Minibinder changes against an ASCH domain-containing protein

The binder covers a mixed surface on an ASCH domain-containing protein from Bacillota: helices with exposed aromatic and aliphatic side chains, a neighbouring loop, and a scattering of acidic groups. The 70-residue binder meets it mainly through its first helix and N-terminal loop. All structures and binding outcomes here are computed, not measured.

Target: MKISEFWQGFKKEYAIETDSYAAYAFGVDEDELAQLVLSGKKTATSSLYLAYEFENEPLPQVGAYNMILDSQEQPVCITQTKKVYLCPYNEITAEFAKKEGEGDLSLHYWQVVHEAFFQSVCHEMGTKFSPEMLVVCEEFVCLYPKSFPR

Starting binder: EYRIFGFYDESSVIRRLMIMKDLFKLVLRLKQQGASPEEIIAAVEKKLEKFKGYPGYDRLMRRMERIIRQ

In silico complex, binder last:
């Protein structure tokens, strides 16, 4: 199904009047991650706040729609951003780690991945990672299709 | 101008960071499964194959190899 047809189906089902959305596939493990979002197991993502400042890009916006594509660029689901907030890395909770929905869902897994990743992001910016650095926390819900079991 | 992980033609930093975080998760998973550094490097190369030829690809691969061998 084409991206535009999938969006029109969502618009009709939810009486949505905007055509403003982003469509993208995850970069690695595209099908697995799309299924985690579709199933409701993944309802959050996180990124390093300093990277947004470094590149002068806006933060994710509450109310924004995202269409998640699979590895064949076929639409899987549509999400809406519900919360965006800044949290120091060392204050990220086990509850947030579970919402990010990856690995064994533990805070320990989340920390192992994100410490290594954020150290590398900081290296790209010519700075050093510190546990007090702000993480952009985005929470979202899968809205479409409606009938998928959660 | 310099872009964080500028190996991909996508201009959005959030998109590039998403790809790179997924790559770090792949490396961690394969290490936990006992894959050798050579096996992990090959898996990373396969996942990044679609980005071969973009600016910064070779630098990114060299950096990933260093991280994997730690």
């Amino acid at each position: 199904m084409k991206i535009s047809e999938f969006w029109q189906g969502f618009k009709k089902e939810y009486a949505i009047e905007t055509d403003s959305y982003a469509a993208y596939a995850f970069g690695v493990d595209e099908d697995e991650l799309a299924q985690l979002v579709l199933s409701g197991k993944k309802t959050a993502t996180s990124s390093l706040y300093l990277a947004y400042e470094f590149e002068n890009e806006p933060l994710p916006q509450v109310g924004a729609y995202n269409m998640i594509l699979d590895s064949q660029e076929q639409p899987v689901c549509i999400t809406q951003t519900k919360k965006v907030y800044l949290c120091p890395y060392n204050e990220i909770t086990a509850e947030f780690a579970k919402k990010e929905g990856e690995g064994d869902l533990s805070l320990h897994y989340w920390q192992v991945v994100h410490e290594a990743f954020f150290q590398s992001v900081c290296h790209e910016m010519g700075t050093k990672f510190s546990p007090e650095m702000l993480v952009v926390c985005e929470e979202f819900v899968c809205l479409y299709p409606k009938s998928f079991p959660r | 101008e310099y872009r964080i992980f500028g190996f991909y033609d996508e201009s959005s930093v959030i998109r590039r960071l998403m790809i790179m975080k997924d790559l770090f998760k792949l490396v961690l998973r394969l290490k936990q499964q006992g894959a050798s550094p050579e096996e992990i490097i090959a898996a990373v190369e396969k996942k990044l194959e679609k980005f071969k030829g973009y600016p910064g690809y070779d630098r990114l691969m060299r950096r990933m190899e260093r991280i994997i061998r730690q």

Each mutant is made from the incumbent, the best design so far, and compared with it. Changes carry forward only when a mutant becomes the incumbent.

1. From what the model says, K50R likely diminishes binding. The lysine, on binder helix 2, only grazes target E30, and arginine finds no lasting partner. Binder F5 also loses its backbone hydrogen bond to target E124, for no evident local reason.

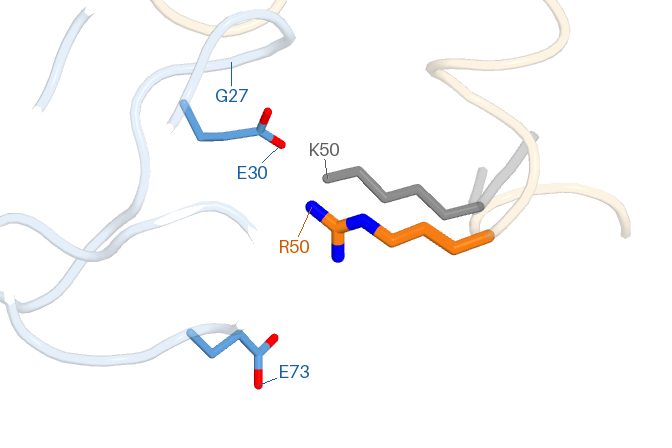
K50R near target G27, E30 and E73, with the old side chain gray, the new one orange and target residues blue. These views use one predicted model apiece and draw its polar contacts as dashes; the description keeps to bonds found in a majority of the models.

2. Carrying L26A, the binder is predicted to attach about as firmly. The helix 1 leucine rests against target V28, whereas alanine just brushes target D29. The leucine's packing therefore seems dispensable.

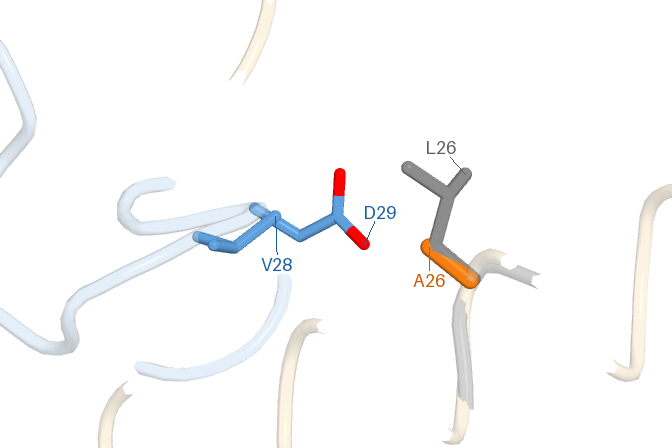
L26A beside target V28 and D29.

3. The predicted outcome of L26I is a large loss of binding. Isoleucine still meets target V28, but binder Y2 and I4 lose hydrogen bonds to target E124 and E55, respectively. Since alanine is tolerated, the trouble may be isoleucine's branching close to the helical backbone.

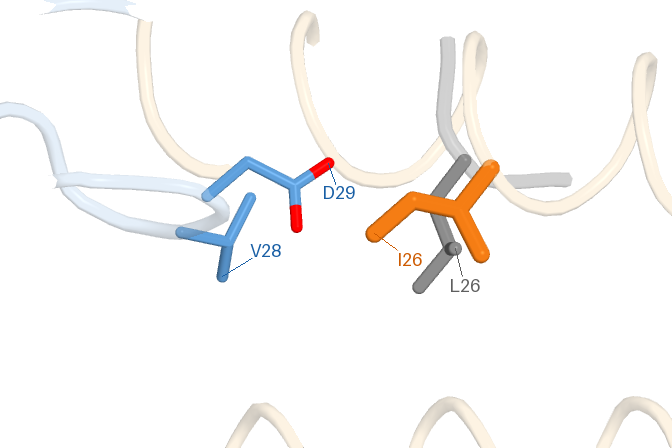
L26I beside target V28 and D29.

4. With I14Q+D22Y+R63Y, the modelled binder binds much as before. Q14 keeps contact with target Y52 and adds a hydrogen bond to target E138. Y22 trades a bond to the target G27 backbone for bonds to target K42 and E102, and reaches target F26 and L33. Y63 lies against target S120 and H123 without arginine's hydrogen bonds. Gains and losses may cancel.

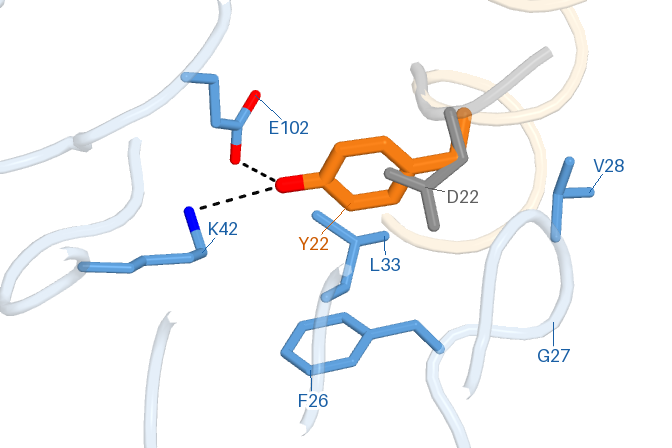
D22Y among target F26, V28, L33, K42 and E102.

5. Given G6A+F24H+K25Y, the binder is predicted to bind better. H24 retains phenylalanine's packing against target A116 and F117 and hydrogen-bonds to target S120. Y25 gives up a salt bridge to target E102 but extends its packing to target Y109 and H114. Loop position 6 makes no stable contact either way. Both helix changes plausibly suit this partly polar patch, though none of the three is isolated. This mutant becomes the incumbent.

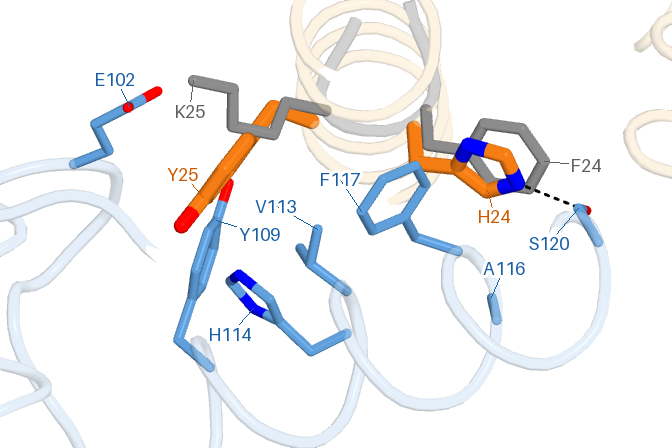
K25Y and F24H with target E102, Y109, H114, F117 and S120.

6. According to the model, V13L likely enhances binding. Early in helix 1, valine touches target E55 and E57. Leucine keeps both and reaches target A51 and Y52, and this added nonpolar contact appears to outweigh a lost backbone hydrogen bond to target E57. V13L joins the incumbent.

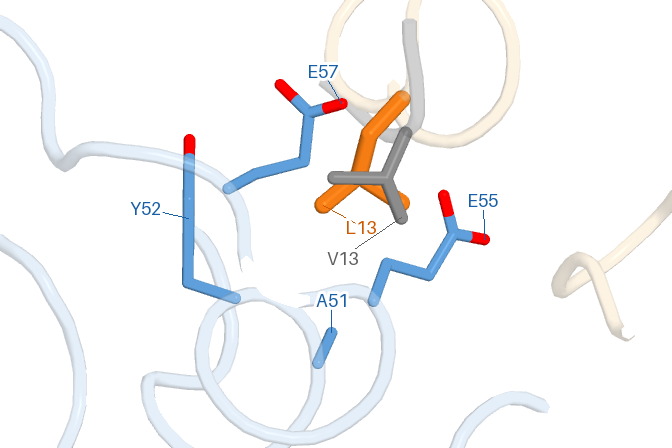
V13L with target A51, Y52, E55 and E57.

7. Carrying F7Y+Y8S+E10M, the binder is expected to attach far less firmly. None of these loop positions has a steady target partner beforehand, and only Y7 gains one, target E73. The binder shifts: its R3 pairs with the backbone of target Y21 and A23, while its I4 loses contacts with target A51, F54 and E55.

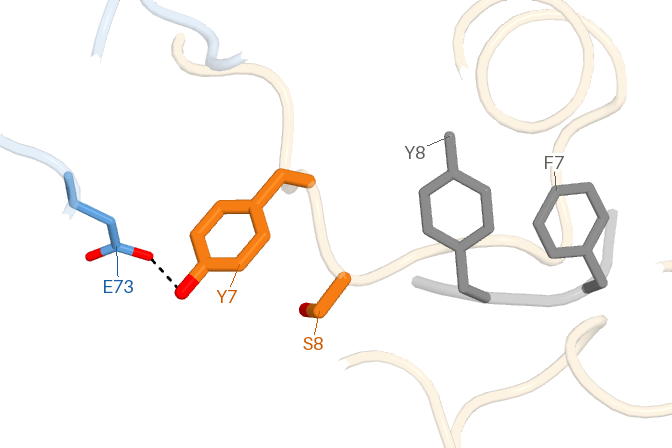
F7Y and Y8S near target E73, with the old binder superposed on the new pose.

8. The computed outcome of E10M alone is a large loss of binding. Neither side chain holds the target, yet the binder moves again and its I4 loses the same contacts. The glutamate may help set the loop's shape. This change could suffice to explain the previous result.

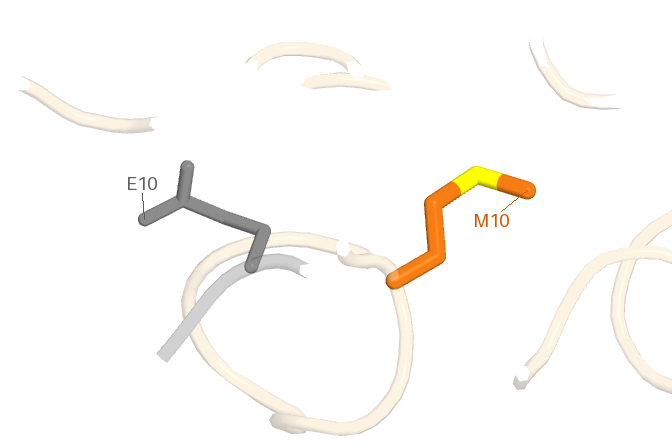
E10M, with the old binder superposed on the new pose and no target residue close enough to draw.

9. With D22Y+H24Y+R59Y, the modelled binder binds far less readily. Y22 hydrogen-bonds to target E102 but gives up aspartate's bonds to the backbone of target V28 and D29. Binder Y24 keeps histidine's contacts, and on helix 3, Y59 replaces a salt bridge to target E124 with a hydrogen bond. Binder K21 and R29 also lose links to target S46 and D29, respectively. The lost polar contacts may matter, but no single change can be blamed.

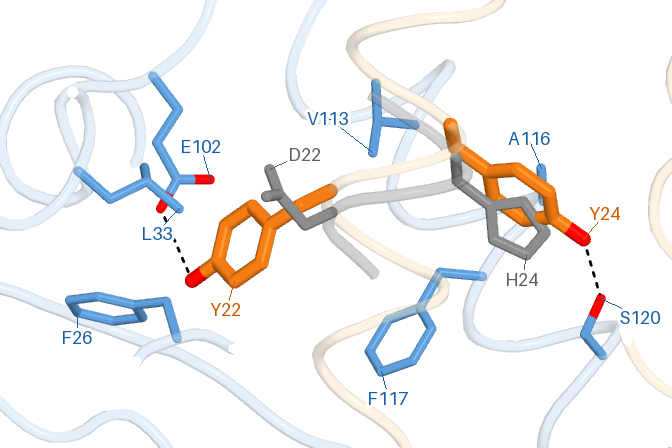
D22Y and H24Y with target F26, L33, E102, F117 and S120.

10. Given F5W+I19A+R29K, the binder is expected to bind worse. In the loop, W5 adds target F117 to phenylalanine's contacts. On helix 1, A19 no longer reaches target V28, and K29 lacks arginine's salt bridge to target D29. These losses may outweigh anything the larger ring offers.

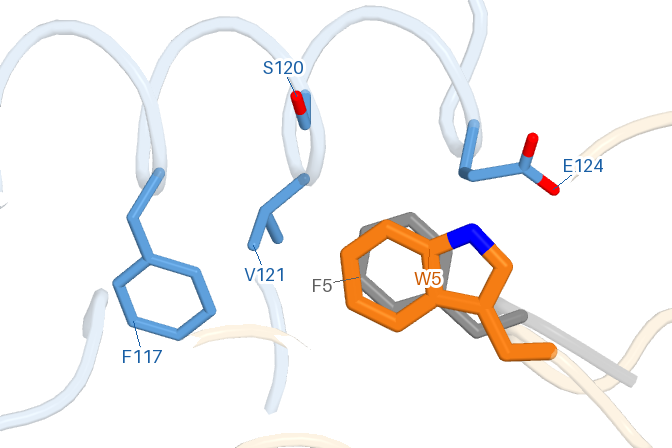
F5W with target F117, S120, V121 and E124.

11. The model suggests that R15D diminishes binding. The helix 1 arginine lies against target Y24, whereas aspartate holds nothing steadily, and the binder repositions. A short acidic side chain probably suits this acid-rich surface poorly.

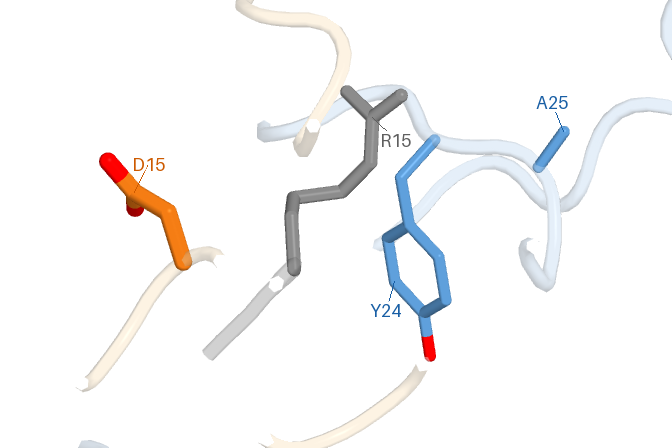
R15D near target Y24 and A25.

12. Carrying R15F+L28Y+R63I, the binder is predicted to attach with about equal firmness. Position 15 moves from target Y24 to G27, and position 63 from target H123 to E124. Y28 covers target Y109, V112 and V113 just as leucine does. Neither arginine seems essential in this combination.

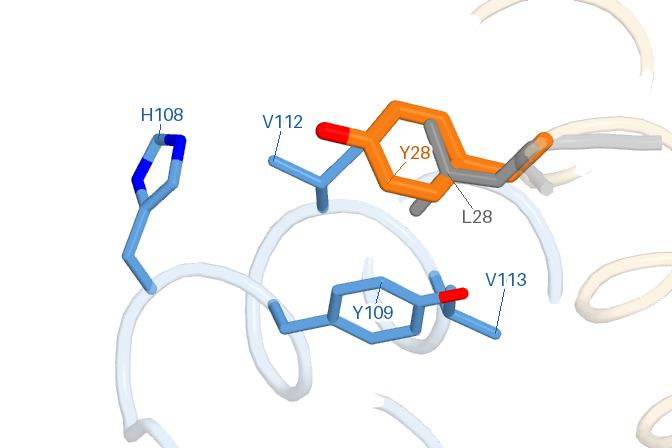
L28Y with target H108, Y109, V112 and V113.

13. The predicted outcome of K21V is a large loss of binding. From the middle of helix 1, lysine forms a salt bridge with target E100, hydrogen-bonds to target S46 and H114, and lies along target F117. Valine keeps only the F117 contact, and the binder shifts. The site appears to need a long side chain with a charged, hydrogen-donating tip.

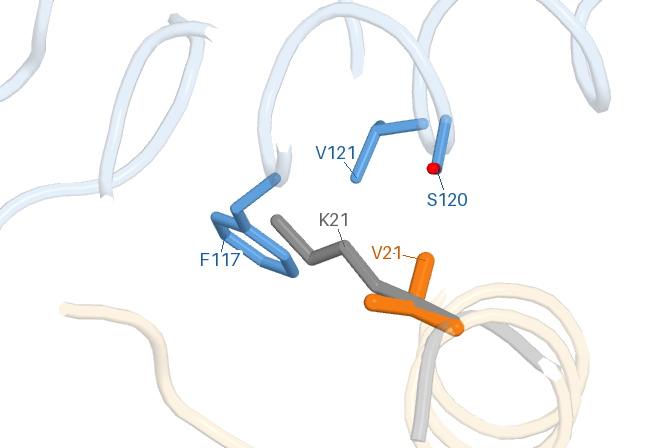
K21V near target F117, S120 and V121, with the old binder superposed on the new pose.

14. With I19D, the modelled binder binds far less readily. Isoleucine covers target G27 and V28. Aspartate hydrogen-bonds to the G27 backbone but leaves V28, and the binder settles differently. Placing a charge against this nonpolar stretch probably costs more than the bond returns.

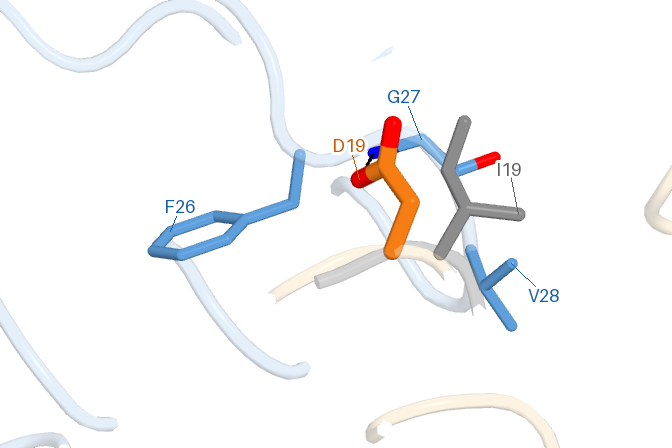
I19D beside target F26, G27 and V28.

15. Given R15T+M18Y+K21S, the binder is predicted to bind far worse. The original residues engage target Y24, target F26 and the polar site around target E100. The mutant cannot be placed reliably, so its contacts are unknown. Losing binder K21 is a plausible cause, given K21V.

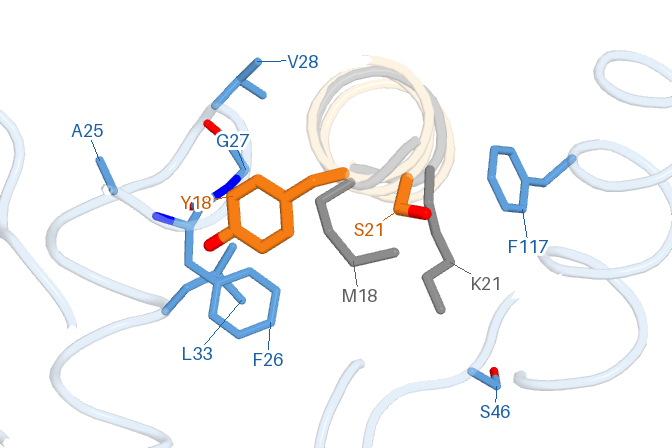
K21S and M18Y overlaid on the incumbent's pose, near target F26, S46 and F117.

16. From what the model says, Y25L likely diminishes binding. Leucine keeps contact with target E102, Y109 and V113 but misses H114, and binder K21 loses a hydrogen bond to target S46. The tyrosine ring may both fill this patch and steady the nearby lysine.

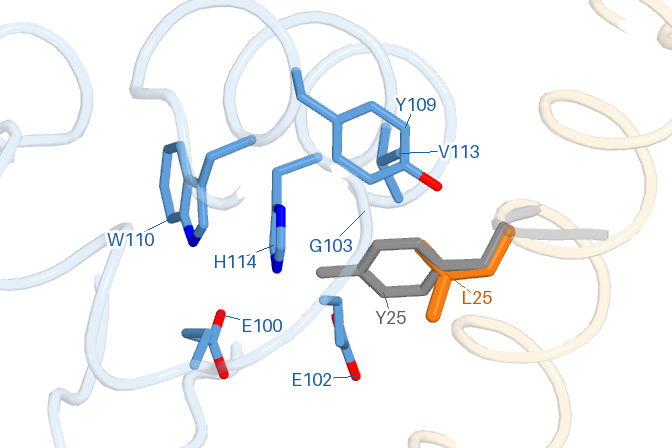
Y25L with target E102, Y109, V113 and H114.

17. Carrying R16K+M18V+K21Y, the binder is expected to attach far less firmly. In the incumbent, R16 pairs with target E55, M18 touches target F26, and K21 pairs with target E100. No trustworthy arrangement emerges for the mutant. Removing K21 is again suspect, although the other changes may contribute.

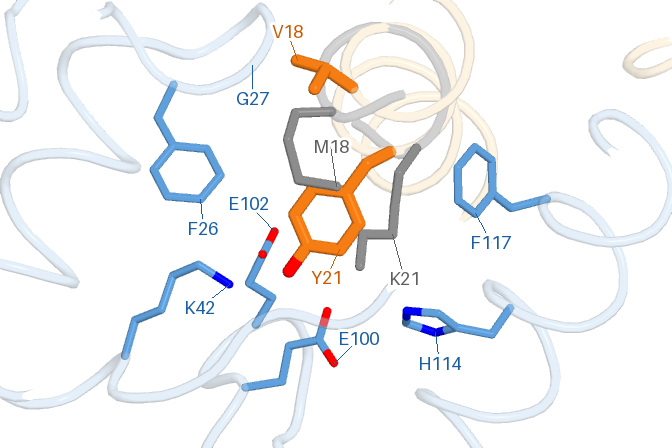
K21Y and M18V overlaid on the incumbent's pose, near target F26, E100, H114 and F117.

18. The computed outcome of F5R is a loss of binding. Phenylalanine sits against target S120, V121 and E124, with a backbone hydrogen bond to the last. Arginine makes no persistent contact despite that nearby acid, suggesting that this spot rewards packing over charge.

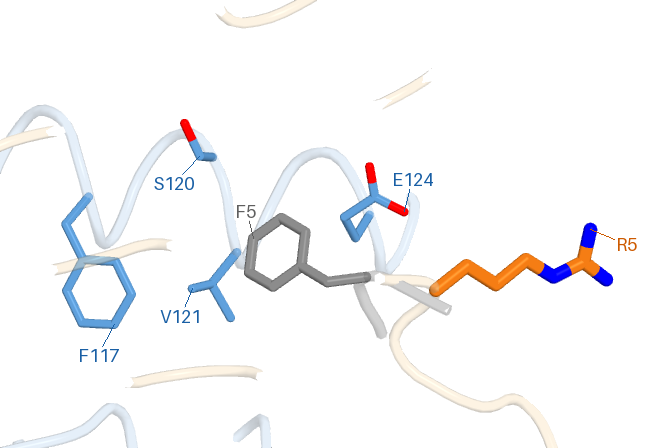
F5R near target F117, S120, V121 and E124.

19. With I4A+L13N+I19A, the modelled binder binds far less readily. A4 loses all of isoleucine's contacts, including target A51, F54, V121 and M125. N13 hydrogen-bonds to target E55 and E57 but leaves target A51 and Y52, and A19 loses target V28. The binder shifts, probably because several hydrophobic contacts vanish together.

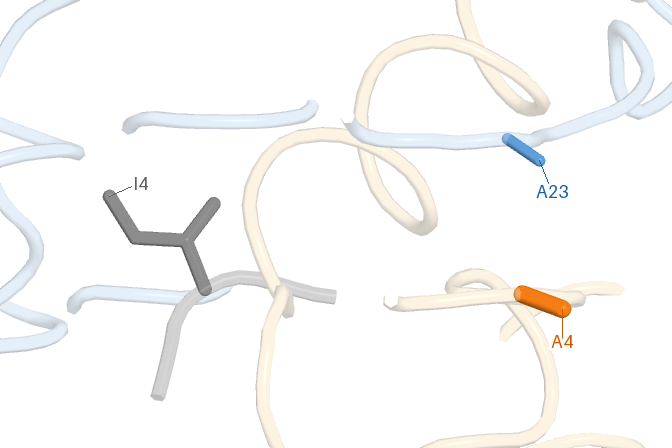
I4A near target A23, with the old binder superposed on the new pose.

The best design is mutant 6, which carries G6A+V13L+F24H+K25Y and is predicted to bind far better than the starting binder.

Final binder: EYRIFAFYDESSLIRRLMIMKDLHYLVLRLKQQGASPEEIIAAVEKKLEKFKGYPGYDRLMRRMERIIRQ

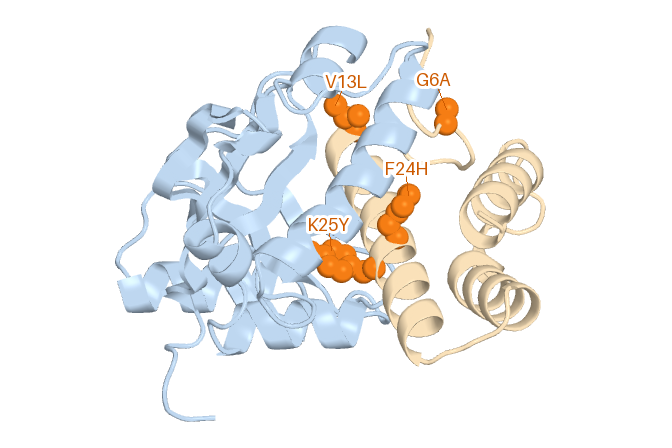
The final complex, with the target pale blue, the binder pale orange and side chains that differ from the start as orange spheres.

The predictions favor a binder with lysine at position 21, reaching target S46, E100 and H114, and ample packing around it. On helix 1, that means leucine at 13 for target A51 and Y52, a nonpolar residue such as isoleucine at 19 for target G27 and V28, and tyrosine at 25 for target Y109 and H114. Histidine at 24 fits beside target S120, though its own contribution is untested. In the binder's loop, they favor phenylalanine at 5, glutamate at 10 despite its lack of direct contact, and probably isoleucine at 4.

They disfavor replacing binder K21, putting aspartate at 15 or 19, and putting isoleucine at 26, where alanine is tolerated. Exchanging hydrophobic contact for a new hydrogen bond at 13 or 19 also accompanies much weaker predicted binding.